The starting design is a 73-residue minibinder that lays two helices against a Bacillaceae arsenate reductase (thioredoxin type).

Target: MTNNLLYFLSPHHNRSVIAEAWAEKSKLANWSFISSSWDGVMRDPLSIKAMQEVNIDLTTKPTQQLNNVLLEKASCIIAIYDFQNDPVPPLPSRFKNKLVQWNIPAPLKTSIDDIEKWAKYQEVCDTIAVNVKDLEGTLNFTY

Starting design: NRPTLLRRLNLWFKRELEETYQQLRELAAAAGEMGEEEFKAERKRLNDRVVQLVKEWRQVVLDAYANPGKYSQ

Co-folded model of the target and the binder:
């Protein structure tokens, strides 16, 4: 029985749904997971492909926008965005005491060769996986 | 507070990957000083390194999820 809700957010529901999917594979006992966007919804096909290579199908996960009910219910909120180039999460200040922020830039969309571009998509997925795995050392012992 | 083994390995991988990208940038800047075949061979070698690094790192990540606790120290 899970007792805690972990709410992942990112600007367009790409990085946050990746985090949700990895969290479901982690050893975060007593936690359930959900994710949303805060700046519109756009699922990136290359991110979907990168996760499919690790047998995680993001297409089964519905898109959804930031939800005040979920913000109130969450024990912990994790906002995933590029601190320099993404809009900040538009959260009321009352939620700051349960907000964690991860500075993870979106994969590059500039003109670079296809190998580097693909490597960046895989790297972002794997960086999120490591950050989620690290939560086992803090969330299981803090909450 | 101390980074886990997984985090330390991730930092090593990111450094290795960035060093390889830096070599690719240096190669591009030196393209006019090389023969065409030499340039293409070195670019392929570095691109193959990027592919292999990412592939190997992904296996470590998958191993960490499949083996709880293995990388927690």
């Amino acid at each position: 029985m899970t007792n805690n809700l972990l709410y992942f957010l990112s600007p367009h529901h790409n990085r946050s749904v990746i985090a949700e999917a990895w969290a479901e594979k982690s050893k975060l006992a007593n936690w359930s997971f959900i994710s949303s966007s805060w700046d519109g919804v756009m699922r990136d096909p290359l991110s979907i492909k990168a996760m499919q290579e690790v047998n995680i199908d993001l297409t089964t996960k519905p898109t959804q926008q930031l939800n005040n009910v979920l913000l109130e219910k969450a024990s912990c909120i994790i906002a995933i965005y590029d601190f320099q180039n993404d809009p900040v999460p538009p959260l009321p200040s009352r939620f700051k005491n349960k907000l964690v922020q991860w500075n993870i830039p979106a994969p590059l969309k500039t003109s670079i060769d296809d190998i580097e571009k693909w490597a960046k998509y895989q790297e972002v997925c794997d960086t999120i996986a490591v950050n989620v795995k690290d939560l086992e050392g803090t969330l299981n012992f803090t909450y | 507070n101390r980074p886990t083994l997984l985090r330390r390995l991730n930092l090593w991988f990111k450094r290795e990957l960035e060093e390889t990208y830096q070599q690719l940038r240096e190669l591009a800047a030196a393209a006019g000083e090389m023969g065409e075949e030499e340039f293409k061979a070195e670019r392929k070698r570095l691109n193959d390194r990027v592919v292999q690094l990412v592939k190997e790192w992904r296996q470590v990540v998958l191993d960490a999820y499949a083996n709880p606790g293995k990388y927690s120290q």

Both binder helices rest along the target helix that includes I115 and D134. From helix 1, R7 forms a salt bridge with target D134, while Y21 lies against target E116 and K120. From helix 2, R58 pairs with target E53 and D126, and Y65 sits among target W22, K25, S26, A129 and K133.

All structures and outcomes here are computed, not measured, with each effect drawn from comparing predicted interfaces. Every candidate carries replacements in the binder and is compared with the reference, the best design so far.

Q: Near the end of helix 2, A64 hydrogen-bonds through its backbone to target K133, and Y65 lies among five target residues, including W22. What does A64->W/Y65->L do?

A: Predicted affinity decreases sharply. W64 touches target W22 and K133, but L65 keeps only W22 and K25, and the hydrogen bonds from both positions disappear. Leucine may underfill the site or tryptophan may crowd it; the pair cannot tell us which.

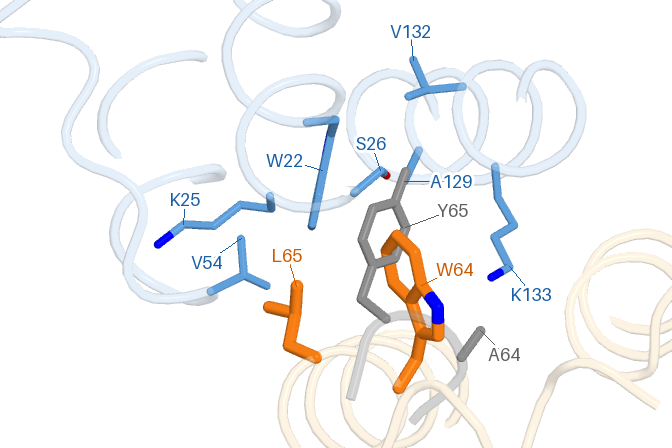
A64->W/Y65->L beside target W22, K25 and K133, with old side chains gray, new ones orange and target residues blue. Here and below, any dashes link polar atoms that lie close in one sampled model; the description keeps to bonds found in a majority of the models.

Q: R7 in helix 1 bonds to target N131 and D134, and Y65 donates a hydrogen bond to the backbone of target A129. How does R7->F/Y65->N fare?

A: It is predicted to be strongly deleterious. The binder cannot be placed reliably, so there are no new contacts to read. A charge and a broad ring are removed together, and either loss could matter.

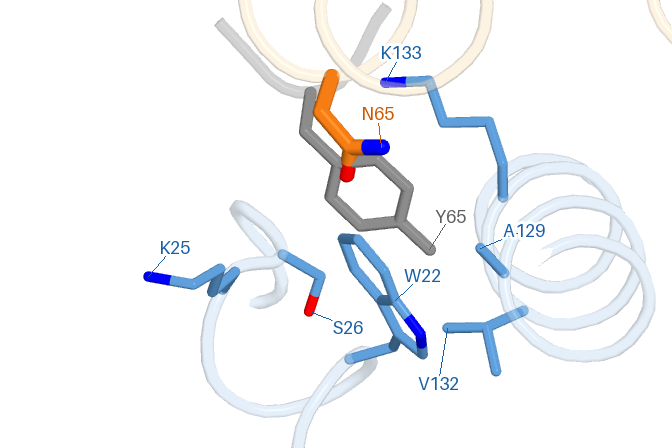
Y65->N with target W22, K25, A129 and K133.

Q: R58 in helix 2 forms salt bridges with target E53 and D126, bonds to the backbone of A50 and Q122, and touches target V54. What about R58->I?

A: This replacement alone is expected to hurt badly, leaving the binder's position uncertain. A short, branched hydrocarbon is probably a poor match for an acidic site that arginine serves with reach, charge and hydrogen bonds.

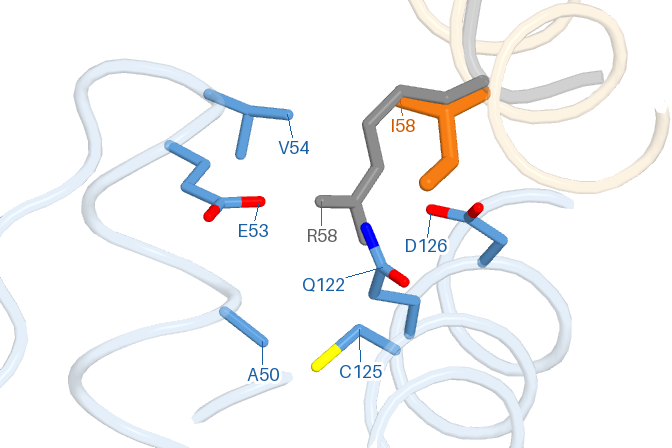
R58->I, superimposed on the reference, near target E53, Q122 and D126.

Q: Take again R7, paired with target D134, and Y65, bonded to target A129. What follows from R7->L/Y65->F?

A: The pair is predicted to be neutral. L7 rests against target D134, and F65 keeps the tyrosine's neighbors without its hydrogen bond. Binder R58 also loses target E53, while Y21 gains a bond to target E123. The ring at 65 seems to matter more than its hydroxyl, and the charge at 7 looks dispensable.

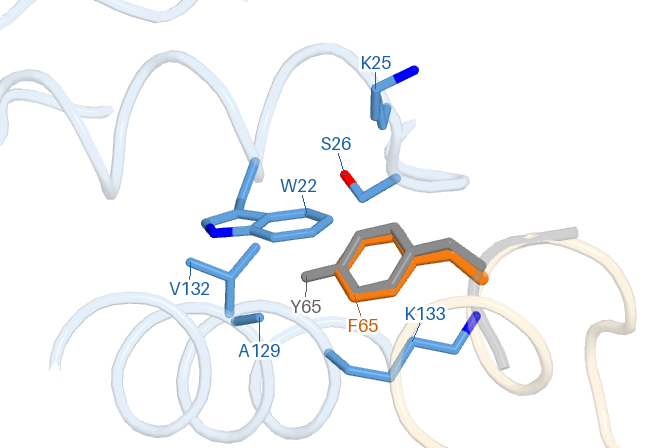
Y65->F among target W22, K25, S26, A129 and K133.

Q: Y65 spans the target surface from W22 to K133. What happens with Y65->N alone?

A: Predicted affinity decreases steeply. N65 only grazes target K133, the binder shifts, and its loop residue P68 leaves target K27. A small amide apparently cannot stand in for the ring, which could by itself account for the R7->F/Y65->N result.

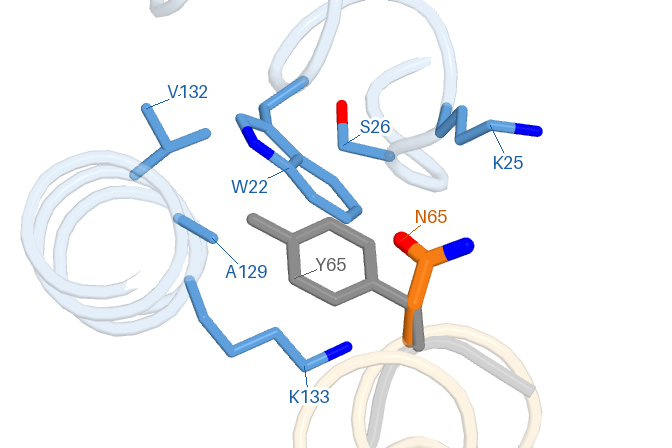
Y65->N beside target W22, S26, A129 and K133.

Q: L17 in helix 1 just brushes target E123, while Y65 lies against target K25 and K133, among others. What comes of L17->M/Y65->E?

A: The candidate is expected to hurt greatly, and no dependable binding arrangement emerges. Glutamate might seem suited to those lysines, but it gives up the ring's broad surface. That is the likelier cause, although the methionine is not tested separately.

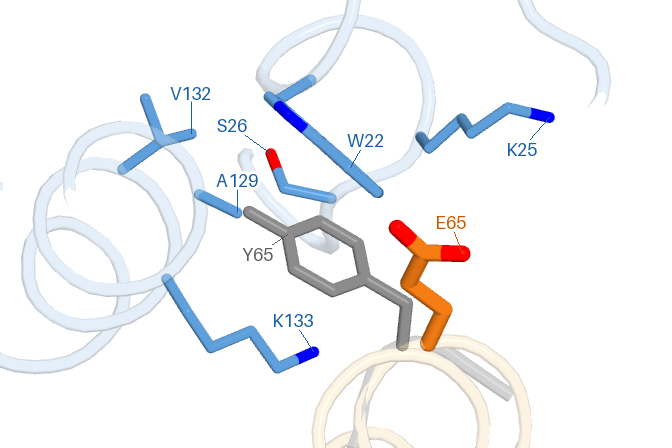
Y65->E, superimposed on the reference, near target W22, K25 and K133.

Q: On helix 2, N47 touches target I115 and W57 lies against target D126. What is the effect of N47->L/W57->Y?

A: Predicted affinity increases, and this candidate becomes the reference, carrying both replacements forward. L47 contacts target D113 as well as I115, Y57 contacts D126 and V130, and binder L17 settles against target E123. Leucine may suit the nonpolar I115, or the smaller ring may fit better, but neither can take the credit alone.

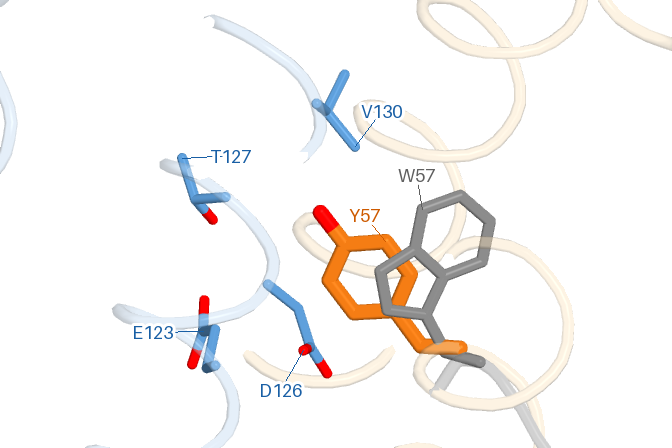
W57->Y with target E123, D126, T127 and V130.

Q: R43 in helix 2 forms a salt bridge with target D113, and Y57 covers target D126 and V130. Where does R43->E/Y57->S lead?

A: A large decrease in affinity is predicted. The binder docks differently, with E43 pairing with target K25 and S57 finding no lasting partner. Repulsion from target D113, loss of the ring, or both may disfavor the earlier arrangement.

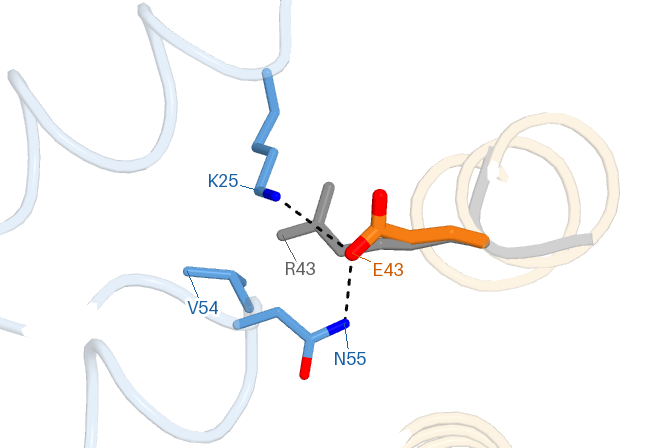
R43->E, with the two binders superimposed, near target K25, V54 and N55.

Q: In helix 1, L17 touches target E123 and L24 touches target E116. What does shortening both, L17->V/L24->V, do?

A: Predicted affinity stays about level. V17 only skims target A119 and V24 makes no consistent contact, while binder Y21 trades target K120 for a hydrogen bond to D113. These leucines probably contribute little, or small adjustments compensate for them.

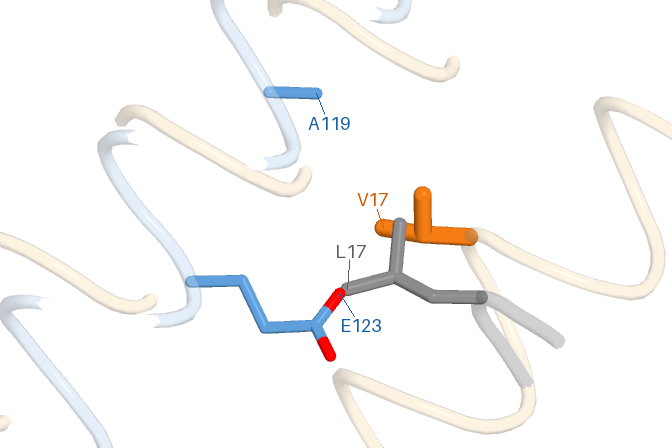
L17->V near target A119 and E123.

Q: R7 bonds to target N131 and D134, and L24 rests against target E116. How about R7->I/L24->S?

A: This is predicted to be neutral. I7 lies against target V130 and D134, S24 hydrogen-bonds to target E116, and binder N10 moves from target V130 to T127. Nonpolar contact at 7 and a polar bond at 24 may offset what is lost.

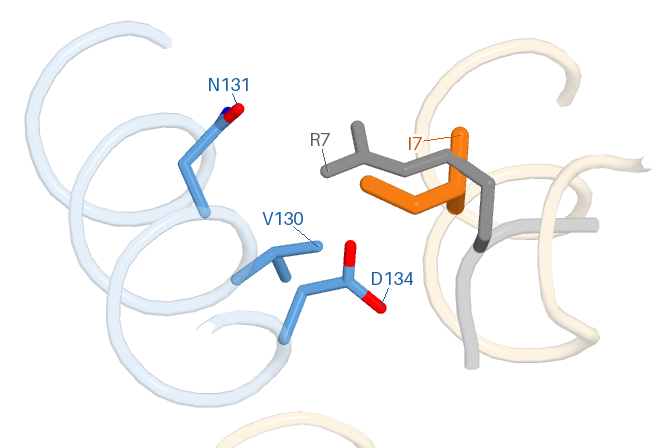
R7->I beside target V130, N131 and D134.

Q: R25 in helix 1 has only glancing contact with target E116, and the backbone of A64 bonds to target K133. What does R25->I/A64->Y bring?

A: It is predicted to be highly deleterious. I25 has no regular partner, Y64 leans on target K133 without the backbone bond, and binder P68 loses target K27. As with tryptophan, a bulky ring at 64 may unsettle this end of the binder, though losing the charge at 25 could contribute.

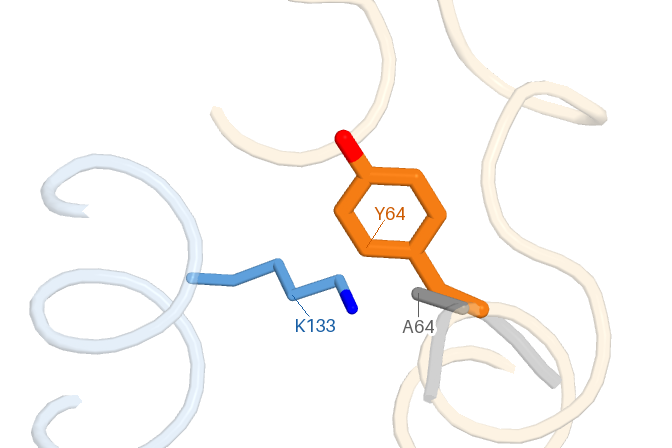
A64->Y next to target K133.

Q: N10 in helix 1 sits against target V130. What does N10->S do?

A: It is predicted to be beneficial, and S10 joins the reference. Serine still touches target V130, while binder Y57 loses V130 and R58 loses its salt bridge to target E53. A smaller side chain may sit more easily here, but the contacts do not explain the gain.

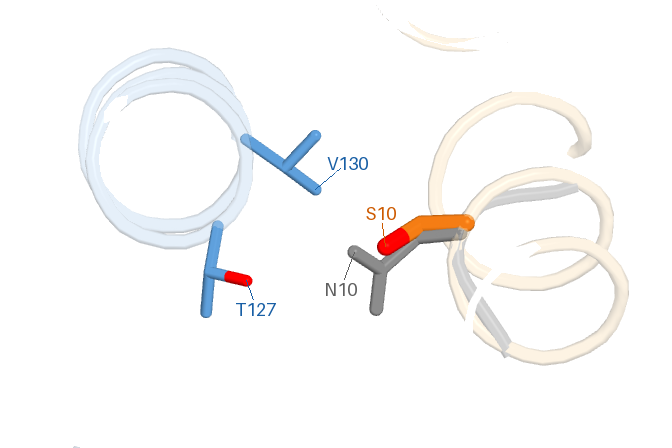
N10->S with target T127 and V130.

Q: L6, early in helix 1, lies against target V130 and K133. What is the result of L6->K?

A: Predicted affinity decreases greatly. K6 keeps target V130 and gains a salt bridge to D134, but leaves K133; binder S10 loses target V130, and V61 loses target D126. The new ion pair apparently cannot repay the loss of leucine's nonpolar fit, and a positive charge near target K133 may add to the cost.

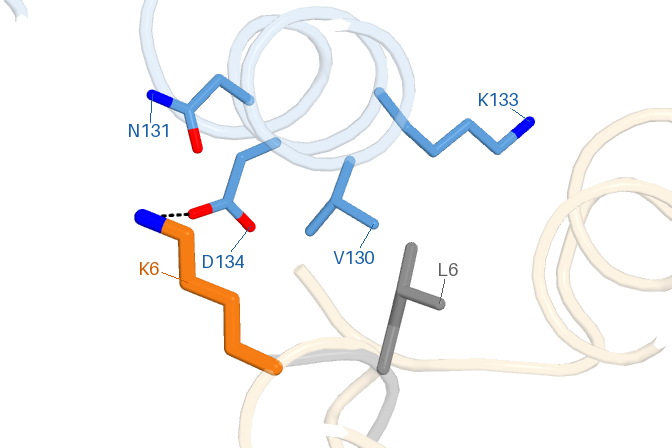
L6->K among target V130, K133 and D134.

Q: R58 now touches target V54 and pairs with D126, while Y65 bonds to the backbone of target A129 and K133. How does R58->H/Y65->I compare?

A: It is expected to hurt, though less than the earlier setbacks. H58 keeps both neighbors, with a hydrogen bond in place of the salt bridge, and I65 retains only target K25 and K133. Histidine may partly cover for arginine, but the costs at the two positions cannot be separated.

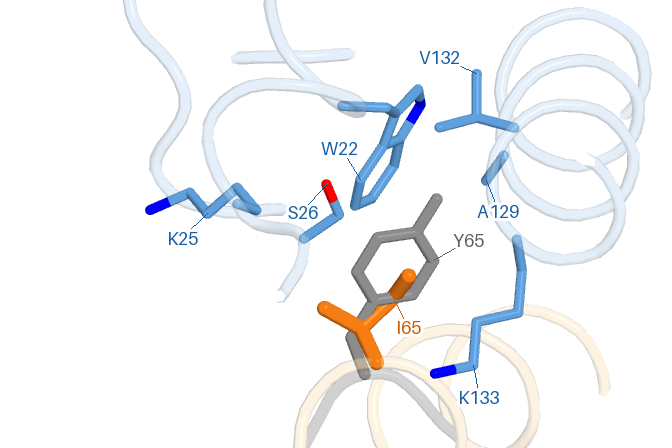
Y65->I with target W22, K25, A129 and K133.

Q: R43 pairs with target D113, and A64 has its backbone bond to target K133. What about R43->Q/A64->V?

A: Little change in affinity is predicted. Q43 hardly reaches target D113, and V64 rests against target K133. The hydrogen bonds to K133 are lost, while binder Y57 regains target V130. Position 64 thus seems able to accept a modest side chain, even without its backbone bond.

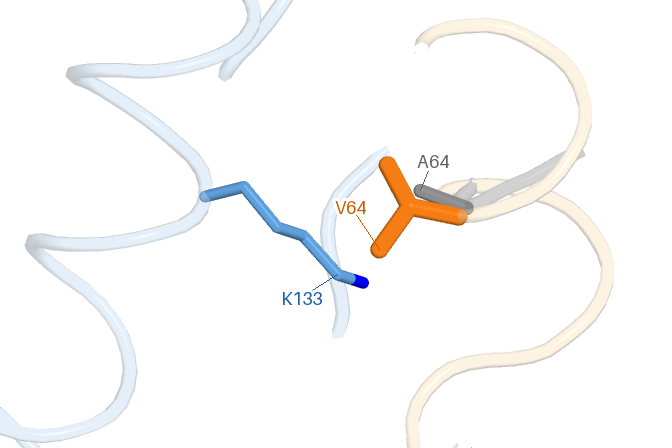
A64->V next to target K133.

Q: R43 still forms its salt bridge with target D113. What does R43->H do on its own?

A: The replacement is predicted to be neutral, although H43 makes only faint contact with target D113. The salt bridge probably adds little, so its loss alone is unlikely to explain R43->E/Y57->S.

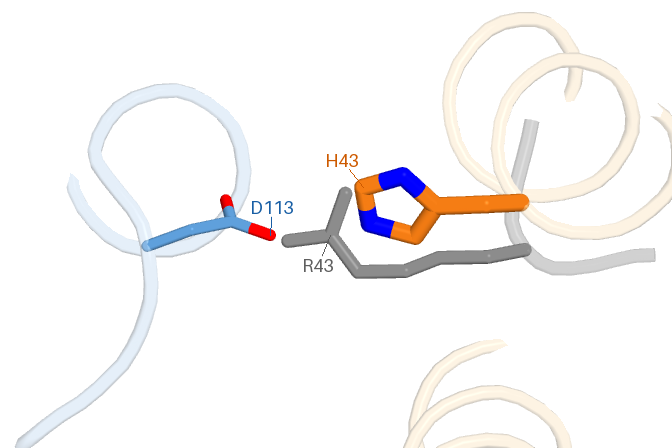
R43->H near target D113.

Q: L47 lies against target D113 and I115. What happens with L47->Q?

A: It is expected neither to help nor to hurt. Q47 keeps target I115 and hydrogen-bonds to D113, which binder R43 releases. One polar contact may simply substitute for another, and position 47 does not appear to need a purely nonpolar side chain.

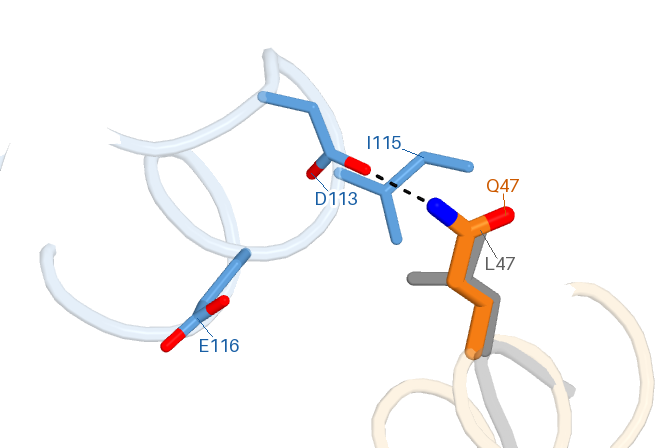
L47->Q with target D113, I115 and E116.

The best design overall carries N10->S/N47->L/W57->Y. Its interface is modelled with confidence, and its predicted affinity is far above that of the start.

Final design: NRPTLLRRLSLWFKRELEETYQQLRELAAAAGEMGEEEFKAERKRLLDRVVQLVKEYRQVVLDAYANPGKYSQ

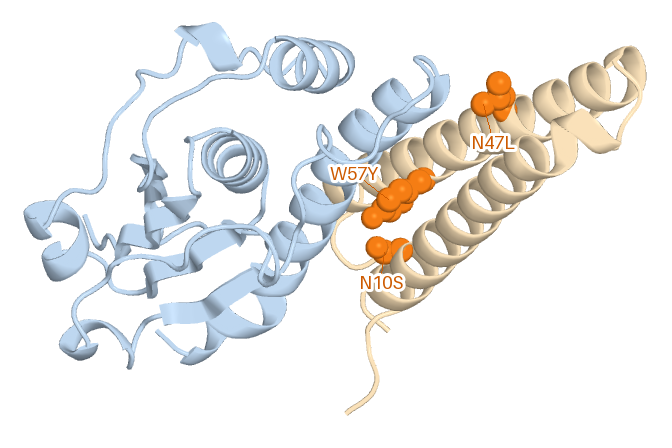
The final complex, with the target pale blue, the binder pale orange and side chains that differ from the start as orange spheres.

What does this target want from a binder? The predictions favor an interface carried by binder positions 65, 58 and 6. Position 65 calls for an aromatic ring, tyrosine or phenylalanine, among target W22, K25, S26, A129 and K133. Position 58 does best with arginine reaching target D126, and position 6 with nonpolar leucine against target V130 and K133. The predictions also favor serine over asparagine at 10, and tyrosine at 57 together with leucine at 47, where glutamine serves about as well. Binder positions 7, 17, 24 and 43 tolerate some variety, and 64 accepts alanine or valine.

The predictions argue against asparagine at 65, isoleucine at 58 and lysine at 6. From paired replacements, and so less firmly, they also discourage other nonaromatic residues at 65, large rings at 64, and glutamate at 43 combined with serine at 57.